# Tuning a nanobody against a bacterial glutaredoxin domain

The target is a bacterial glutaredoxin domain-containing protein, or possibly one domain of it, and the binder is a 121-residue nanobody. All structures here are computed models, and every binding outcome is a prediction drawn from them, not a measurement.

Target sequence: MVYLLFTYPNCPNCESLKDSLSSRGIEYEELDLTRKESRQRIREFLQVLKRDESGGIILPTLIIKEGEEVKAVLNSREEFEQWWPSKE

Starting nanobody: QVQLVESGGGLVQAGGSLRLSCAASGYTSDIFVIGWFRQAPGKEREGVAAMFLRIDKTLYADSVKGRFTISRDKGKNTVYLQMDSLKPEDTATYYCAAEVLSPYEEDYIQWGQGTQVTVSS

Structure prediction before any mutation:
Amino acid sequence: MVYLLFTYPNCPNCESLKDSLSSRGIEYEELDLTRKESRQRIREFLQVLKRDESGGIILPTLIIKEGEEVKAVLNSREEFEQWWPSKE
Amino acid sequence: QVQLVESGGGLVQAGGSLRLSCAASGYTSDIFVIGWFRQAPGKEREGVAAMFLRIDKTLYADSVKGRFTISRDKGKNTVYLQMDSLKPEDTATYYCAAEVLSPYEEDYIQWGQGTQVTVSS
Repeated sequence: MVYLLFTYPNCPNCESLKDSLSSRGIEYEELDLTRKESRQRIREFLQVLKRDESGGIILPTLIIKEGEEVKAVLNSREEFEQWWPSKE
Repeated sequence: QVQLVESGGGLVQAGGSLRLSCAASGYTSDIFVIGWFRQAPGKEREGVAAMFLRIDKTLYADSVKGRFTISRDKGKNTVYLQMDSLKPEDTATYYCAAEVLSPYEEDYIQWGQGTQVTVSS
């Protein structure tokens, strides 16, 4: 399982999600969207990103994948913790 | 698609001010970053200022910090570049550009046509 976390600065929801991942010993790659490389990376997932009512992508976004298969697209600590028991 | 149209360029004396406008139309909710680049004759295009529309973050090139301000009209799809204390080295064609996060758009950076800013000494 590869964990990709797309974040931005001064984001309490990002920090909360990081805390949940770290408390479980999960290694994740943090991709700060103020960096061009991170924005290039998120484009790989545009077909699966969740969007709000205005059509903008929801952040933070945690992509959980196995090989080329996206297993989950999660936008909060709560969503991650609900997903975690069923990952298997 | 997103379309970008710049306006507000012109000729101004050193120390003067100009305000550039960039009107965005089309699927503007797909815009993640919008900002300004400039290119002087014989030089590479360089970033000037950028605004992340979903993030509380703006960026400025060191050469314009404290003199230029990027801003946005609330409720409009228009971004501004207020340029104060202009110097001859600010002379360039200024381009509005938007980075678009859409699964249906092959060109992820959309460019305006450019507007000329000339600062006389």

Residues are numbered sequentially along each chain, without an antibody numbering scheme.

All three of the nanobody's binding loops, or CDRs, reach the target. In CDR1, F32 nestles among target L33, R39, I57 and L59, while V33 leans on target R39. Binder S29 hydrogen-bonds to the backbone of target S54, and binder D30 forms a salt bridge with target R51.

In CDR2, F52 rests on target T34 and R39, and I55 on target Y8. Binder R54 pairs with target D52, lies against target G56 and hydrogen-bonds to the backbone of target I57.

CDR3 meets a target helix and the loop after it. Its E99 forms a salt bridge with target R39, L101 sits against target I42 and L46, P103 against target L46 and Q47, and Y108 against target R43.

## S102G

Removing the serine side chain with S102G, in CDR3, is expected to enhance affinity. The serine only grazes target R43, L46 and R51, and glycine still grazes the latter two. The changes lie elsewhere: binder P103 shifts from target L46 to R51, binder S29 settles against target S54, and binder D30 loses its salt bridge.

Glycine's flexibility may let the loop sit differently, though the contacts give no firm explanation. This mutant becomes the current lead.

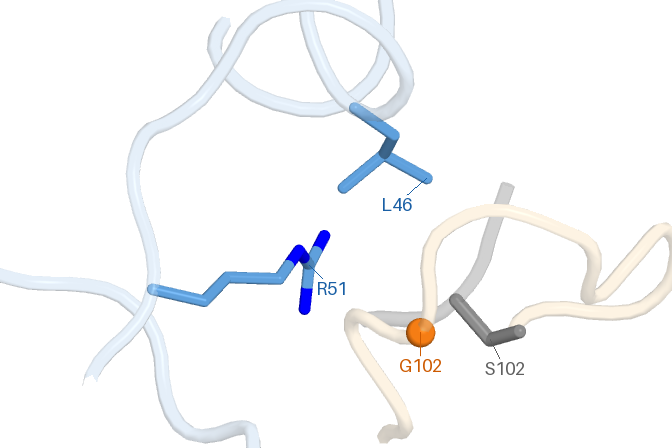
S102G beside target L46 and R51, with the old side chain in gray, the new residue in orange and target residues in blue. Throughout, dashed lines are the polar contacts of just the one model drawn; only those that persist from model to model count as bonds in the text.

## R54Y

The CDR2 mutant R54Y scores below the current lead. Tyrosine keeps the hydrogen bond to the backbone of target I57 and lays its ring against target G56, I57 and L59, but a neutral ring cannot form arginine's salt bridge with target D52.

Binder D30 regains its own salt bridge, while binder S29 lets go of target S54 and binder F32 of target L59. The new contacts apparently do not repay these losses.

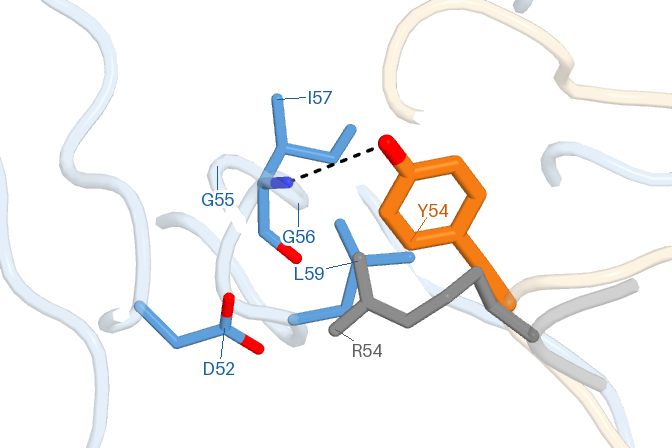
R54Y with target D52, G55, G56, I57 and L59.

## V33E

V33E, in CDR1, is expected to reduce affinity. Valine's packing against target R39 gives way to a salt bridge with the same residue. That looks attractive, but binder E99 already pairs with this arginine, and another acid may cost more in lost hydration and charge repulsion than it returns.

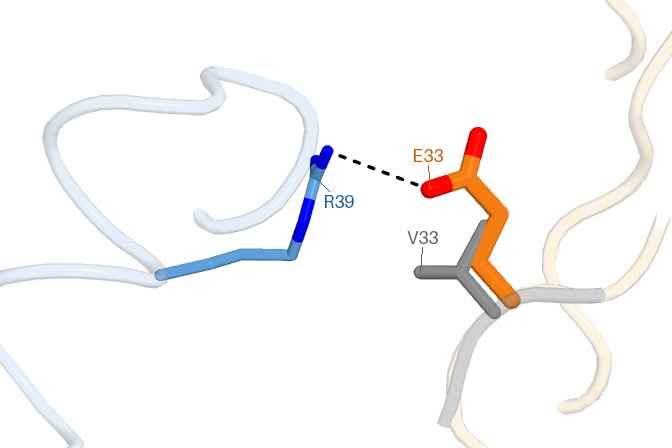
V33E next to target R39.

## L59I

With L59I in its CDR2, the nanobody scores about level with the current lead, so leucine stays. Leucine just brushes target T34, and isoleucine makes no lasting contact. Rearranging a hydrophobic side chain this peripheral seems to matter little.

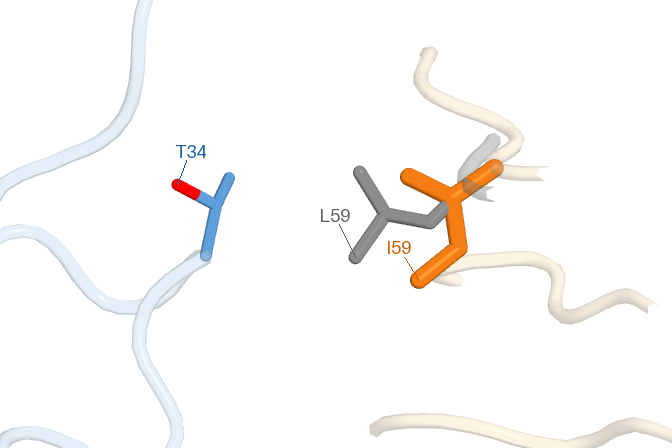
The binder's L59I mutation near target T34.

## K57Y

K57Y, also in CDR2, scores above the current lead. Where lysine hardly reaches target T34, tyrosine rests against both P9 and T34 on the target's loops. Aromatic rings often sit well against proline, and a rigid ring probably covers this patch better than a flexible, charged chain. The current lead now carries S102G+K57Y.

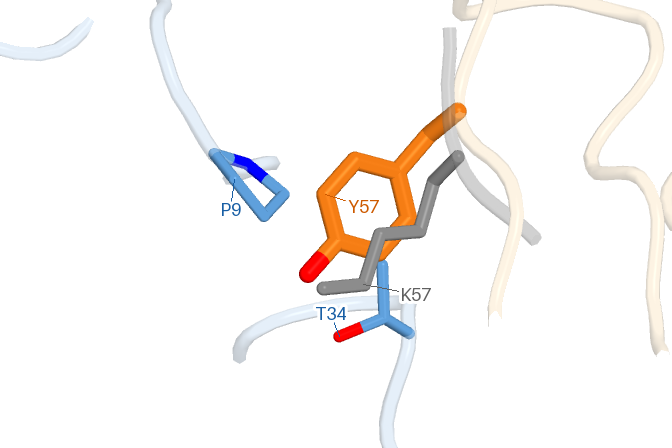
K57Y with target P9 and T34.

## I55F

Predicted affinity is essentially unchanged by I55F in CDR2. Phenylalanine keeps isoleucine's contact with target Y8 and extends to target P9, T34 and L59. The contacts do not explain why this broader footprint brings no gain, and the mutation is not kept.

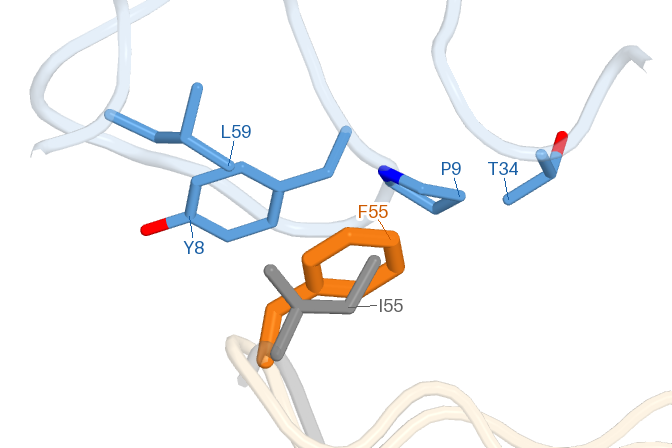
I55F among target Y8, P9, T34 and L59.

## R54E+Y57L

The CDR2 double mutant R54E+Y57L scores far below the current lead. Glutamate loses arginine's salt bridge and hydrogen bond, only skimming target G56 and I57, and its negative charge may be repelled by target D52. Leucine holds on to target P9 but gives up T34. Either mutation could hurt, and this mutant cannot separate them.

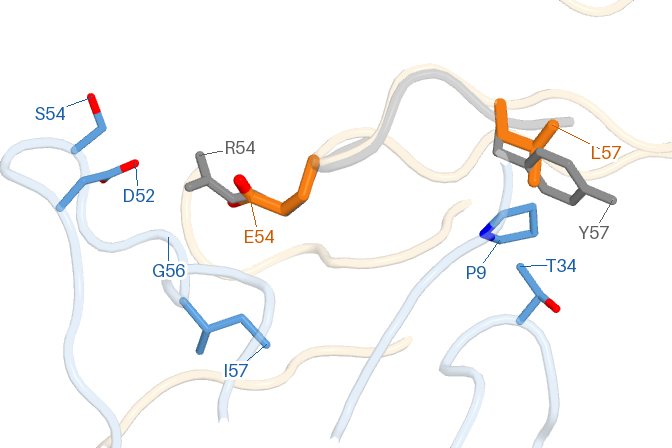
R54E+Y57L with target P9, T34, D52, G56 and I57.

## E99H+V100W

In CDR3, E99H+V100W is expected to reduce affinity sharply. Histidine still lies against target R39, but offers a hydrogen bond in place of glutamate's salt bridge. The backbone of binder V100 hydrogen-bonds to target R43, whereas tryptophan there finds no stable contact. Loosening the hold on both helix arginines is a plausible cause, though each mutation's share is unknown.

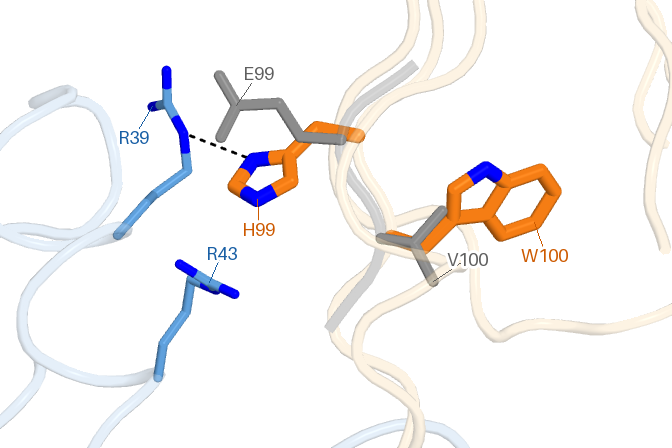
E99H+V100W beside target R39 and R43.

## I55R

Placing a charge in CDR2 with I55R gives a mutant that scores below the current lead. The new arginine keeps isoleucine's packing against target Y8 and adds hydrogen bonds to that residue and the backbone of target N10.

Its neighbor, binder R54, however, leaves target D52 and G56 for Y8, and binder L101 loses target L46. Adjacent arginines may push each other out of place, offsetting the local gain.

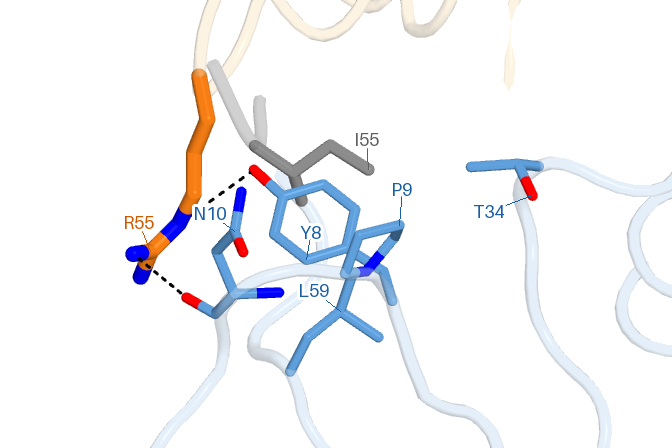
I55R with target Y8, P9, N10, T34 and L59.

## R54M

R54M is expected to reduce affinity by a wide margin. Methionine is long and flexible like arginine but lacks its charged, hydrogen-bonding tip, and it merely rests against target I57. Binder F32 also slips off target I57 and L59, suggesting that this CDR2 position influences how CDR1 sits.

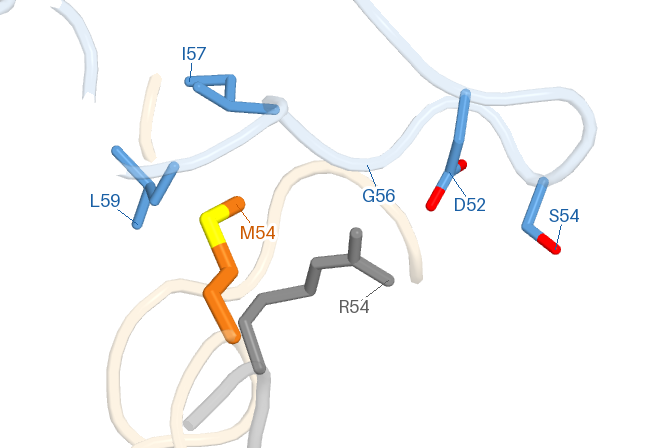
R54M with target D52, S54, G56, I57 and L59.

## L101A

Trimmed by L101A in CDR3, the nanobody scores far below the current lead. Leucine fits against target I42, R43 and L46, and its backbone hydrogen-bonds to target R51. With alanine, the binder cannot be placed reliably, so there are no new contacts to compare. Leucine likely serves as a hydrophobic anchor that a methyl group is too small to replace.

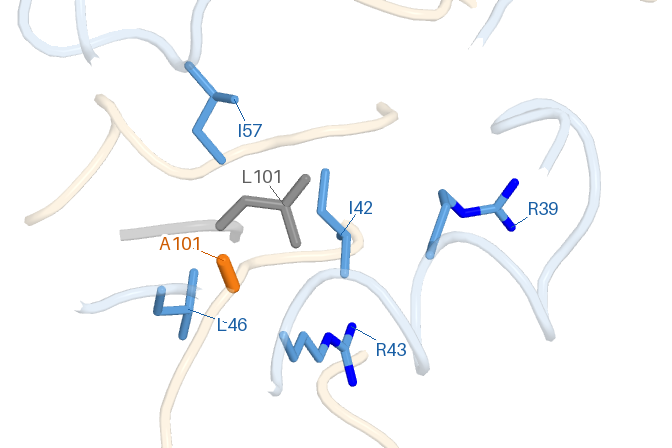
L101A with target R39, I42, R43, L46 and I57.

## F32Y

F32Y adds only a hydroxyl group to CDR1, yet is expected to reduce affinity greatly. The ring still touches target L33, R39 and L59 but loses I57. That modest change hardly accounts for so large a drop. One possibility is that this mostly hydrophobic site has no room or partner for a polar tip.

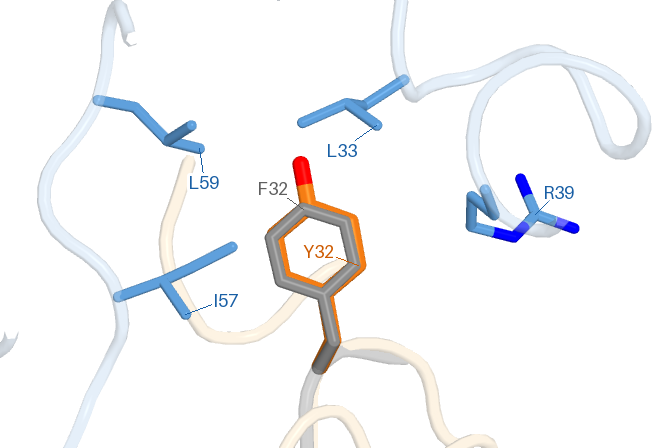
F32Y among target L33, R39, I57 and L59.

## F32D+V33I

Combining two CDR1 mutations, F32D+V33I scores far below the current lead. Isoleucine leans on target R39 just as valine does, but the short, charged aspartate keeps none of phenylalanine's contacts. Binder R54 also loses its salt bridge, and binder L101 loses target I42. The missing ring is the likelier cause, although neither mutation is tested alone.

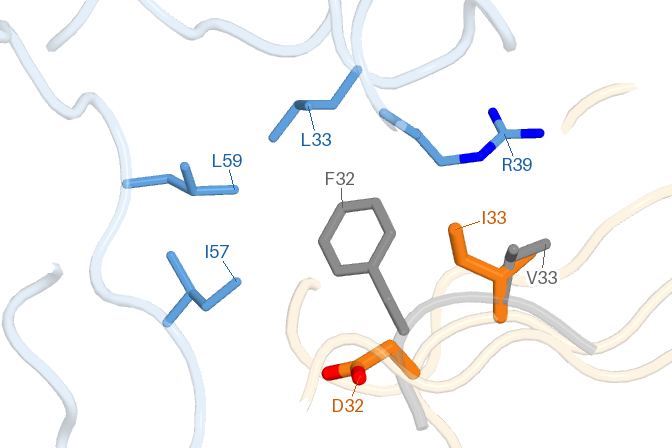
F32D+V33I with target L33, R39, I57 and L59.

## R54S+Y108F

R54S+Y108F, spanning CDR2 and CDR3, is expected to reduce affinity. Serine makes no lasting contact, presumably being too short to reach target D52 or I57, while phenylalanine preserves tyrosine's packing against target R43. The contacts point toward the lost arginine, but do not explain why this pair fares less badly than R54M.

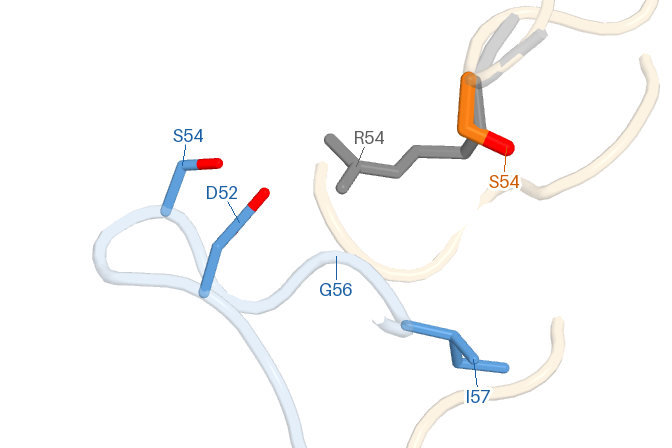
The R54S mutation near target D52, S54, G56 and I57.

## R54K+I55M

Two conservative CDR2 swaps, R54K+I55M, together score below the current lead. Lysine retains the salt bridge to target D52 and the hydrogen bond to target I57, but no longer lies against target G56. Methionine, like isoleucine, touches target Y8. Arginine's flat tip may fit this loop better, or methionine's flexibility may carry a cost.

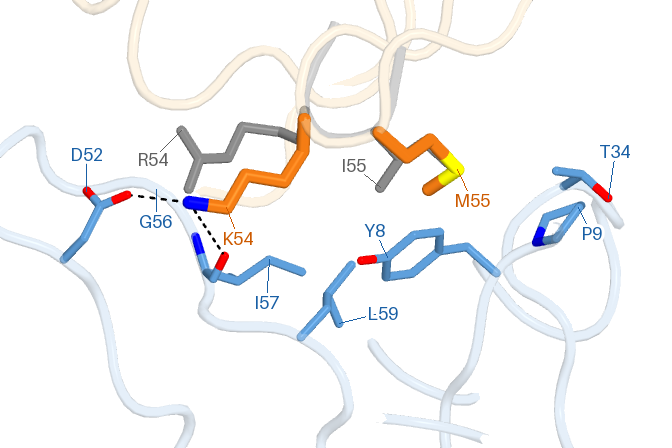
R54K+I55M with target Y8, D52, G56 and I57.

## G102D

G102D in CDR3 leaves expected affinity about where it is. Like glycine, aspartate only brushes target L46 and R51, and no salt bridge forms. Binder P103 gains packing against target L46 and Q47 but loses a backbone hydrogen bond to the latter, and binder L101 loses target I42. These trades may roughly cancel, and glycine stays.

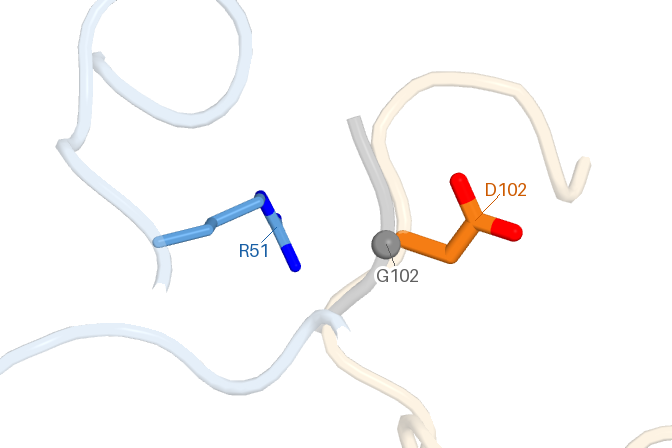
G102D beside target R51.

## R54P

The proline mutant R54P scores far below the current lead. Proline touches target L59 but replaces none of arginine's contacts with target D52, G56 and I57. Its rigid ring may also reshape CDR2, since binder F52 moves from target T34 to L33 and L59, while binder F32 loses target L59.

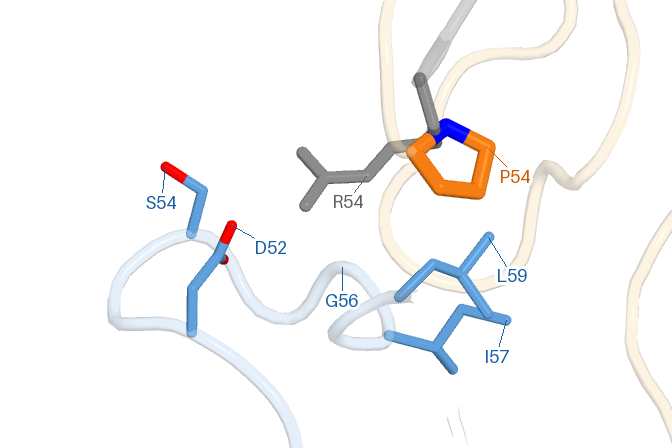
R54P with target D52, S54, G56, I57 and L59.

## G102N

G102N is expected to reduce affinity. Asparagine makes only glancing contact with target R43 and L46, and binder P103 shifts from target R51 back to L46 and Q47, as in the starting design. Aspartate does not cost P103 its R51 contact, so this position may act through its CDR3 neighbor.

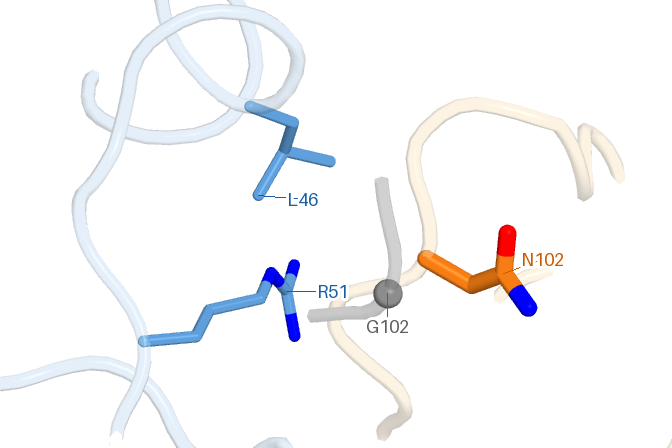
G102N near target L46 and R51.

## P103A+Y108W

The CDR3 pair P103A+Y108W is expected to enhance affinity. Proline's packing against target R51 and backbone hydrogen bond to target Q47 give way to a bond from alanine's backbone to target R43. Tryptophan lies against that same arginine, as tyrosine does, with a broader ring. Binder L101 gains packing against target R39 and a backbone bond to R43, and the backbone of binder G102 now bonds to target R51.

In exchange, binder R54 loses its salt bridge, binder S29 its hydrogen bond and binder F32 its contact with target I57. A freer loop, a larger aromatic face or both may outweigh those losses. The pair is carried forward together.

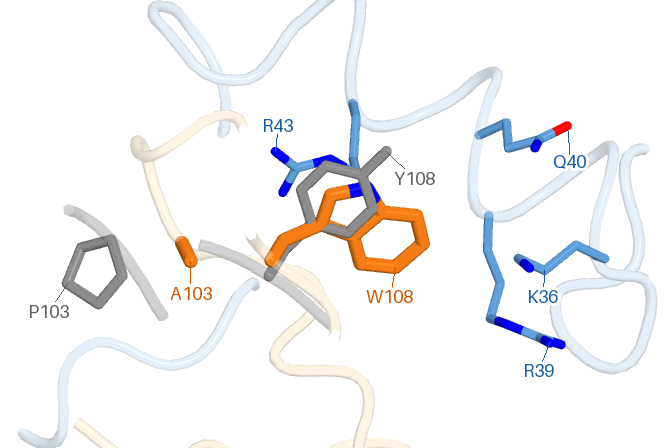
P103A+Y108W with target K36, R39, Q40 and R43, the old binder overlaid on the new pose.

## K57Y+S102G+P103A+Y108W

The best design overall carries these four mutations and scores far above the starting nanobody, with a confidently predicted interface.

Final sequence: QVQLVESGGGLVQAGGSLRLSCAASGYTSDIFVIGWFRQAPGKEREGVAAMFLRIDYTLYADSVKGRFTISRDKGKNTVYLQMDSLKPEDTATYYCAAEVLGAYEEDWIQWGQGTQVTVSS

Unmutated parts of CDR3 take part too. Binder Y104 lies against target L46, Q47 and R51 and hydrogen-bonds to that arginine, while the backbone of binder E105 bonds to target R43.

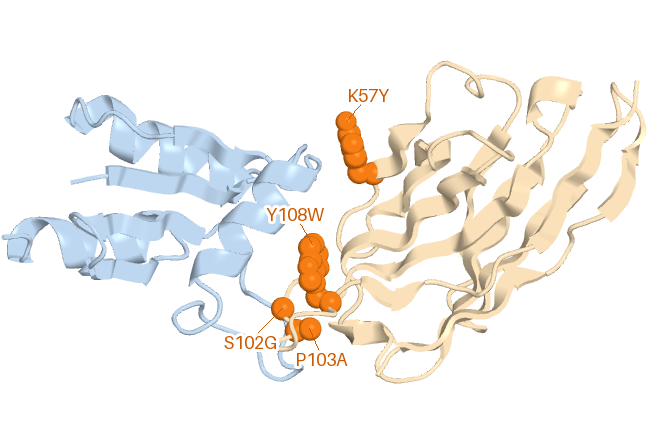
The whole final complex, with the target in pale blue, the binder in pale orange and side chains that differ from the start as orange spheres.

## What this target wants from a binder

The predictions favor hydrophobic anchors at binder positions 32 and 101: phenylalanine against target L33, R39 and L59, and leucine against the helix around target I42. They strongly disfavor adding a hydroxyl to the first or shrinking the second to alanine.

Around the target's helix arginines, the favored design offers glutamate at binder position 99 for R39, with valine preferred over another acid at position 33. Target R43 receives backbone hydrogen bonds from CDR3 and an aromatic ring at binder position 108. Alanine at 103 and tryptophan at 108 are favored as a pair. At binder position 102, glycine does better than serine or asparagine, and aspartate is tolerated.

In CDR2, the predictions favor tyrosine at 57 to cover target P9 and T34, and arginine at 54 to reach the backbone of target I57. Every mutant replacing that arginine scores lower, although its salt bridge is absent from the final model, so charge is probably only part of its value. Binder position 55 accepts isoleucine or phenylalanine against target Y8, but disfavors arginine. Throughout, extra contacts alone do not ensure higher predicted affinity, particularly when they displace those that neighboring residues already make.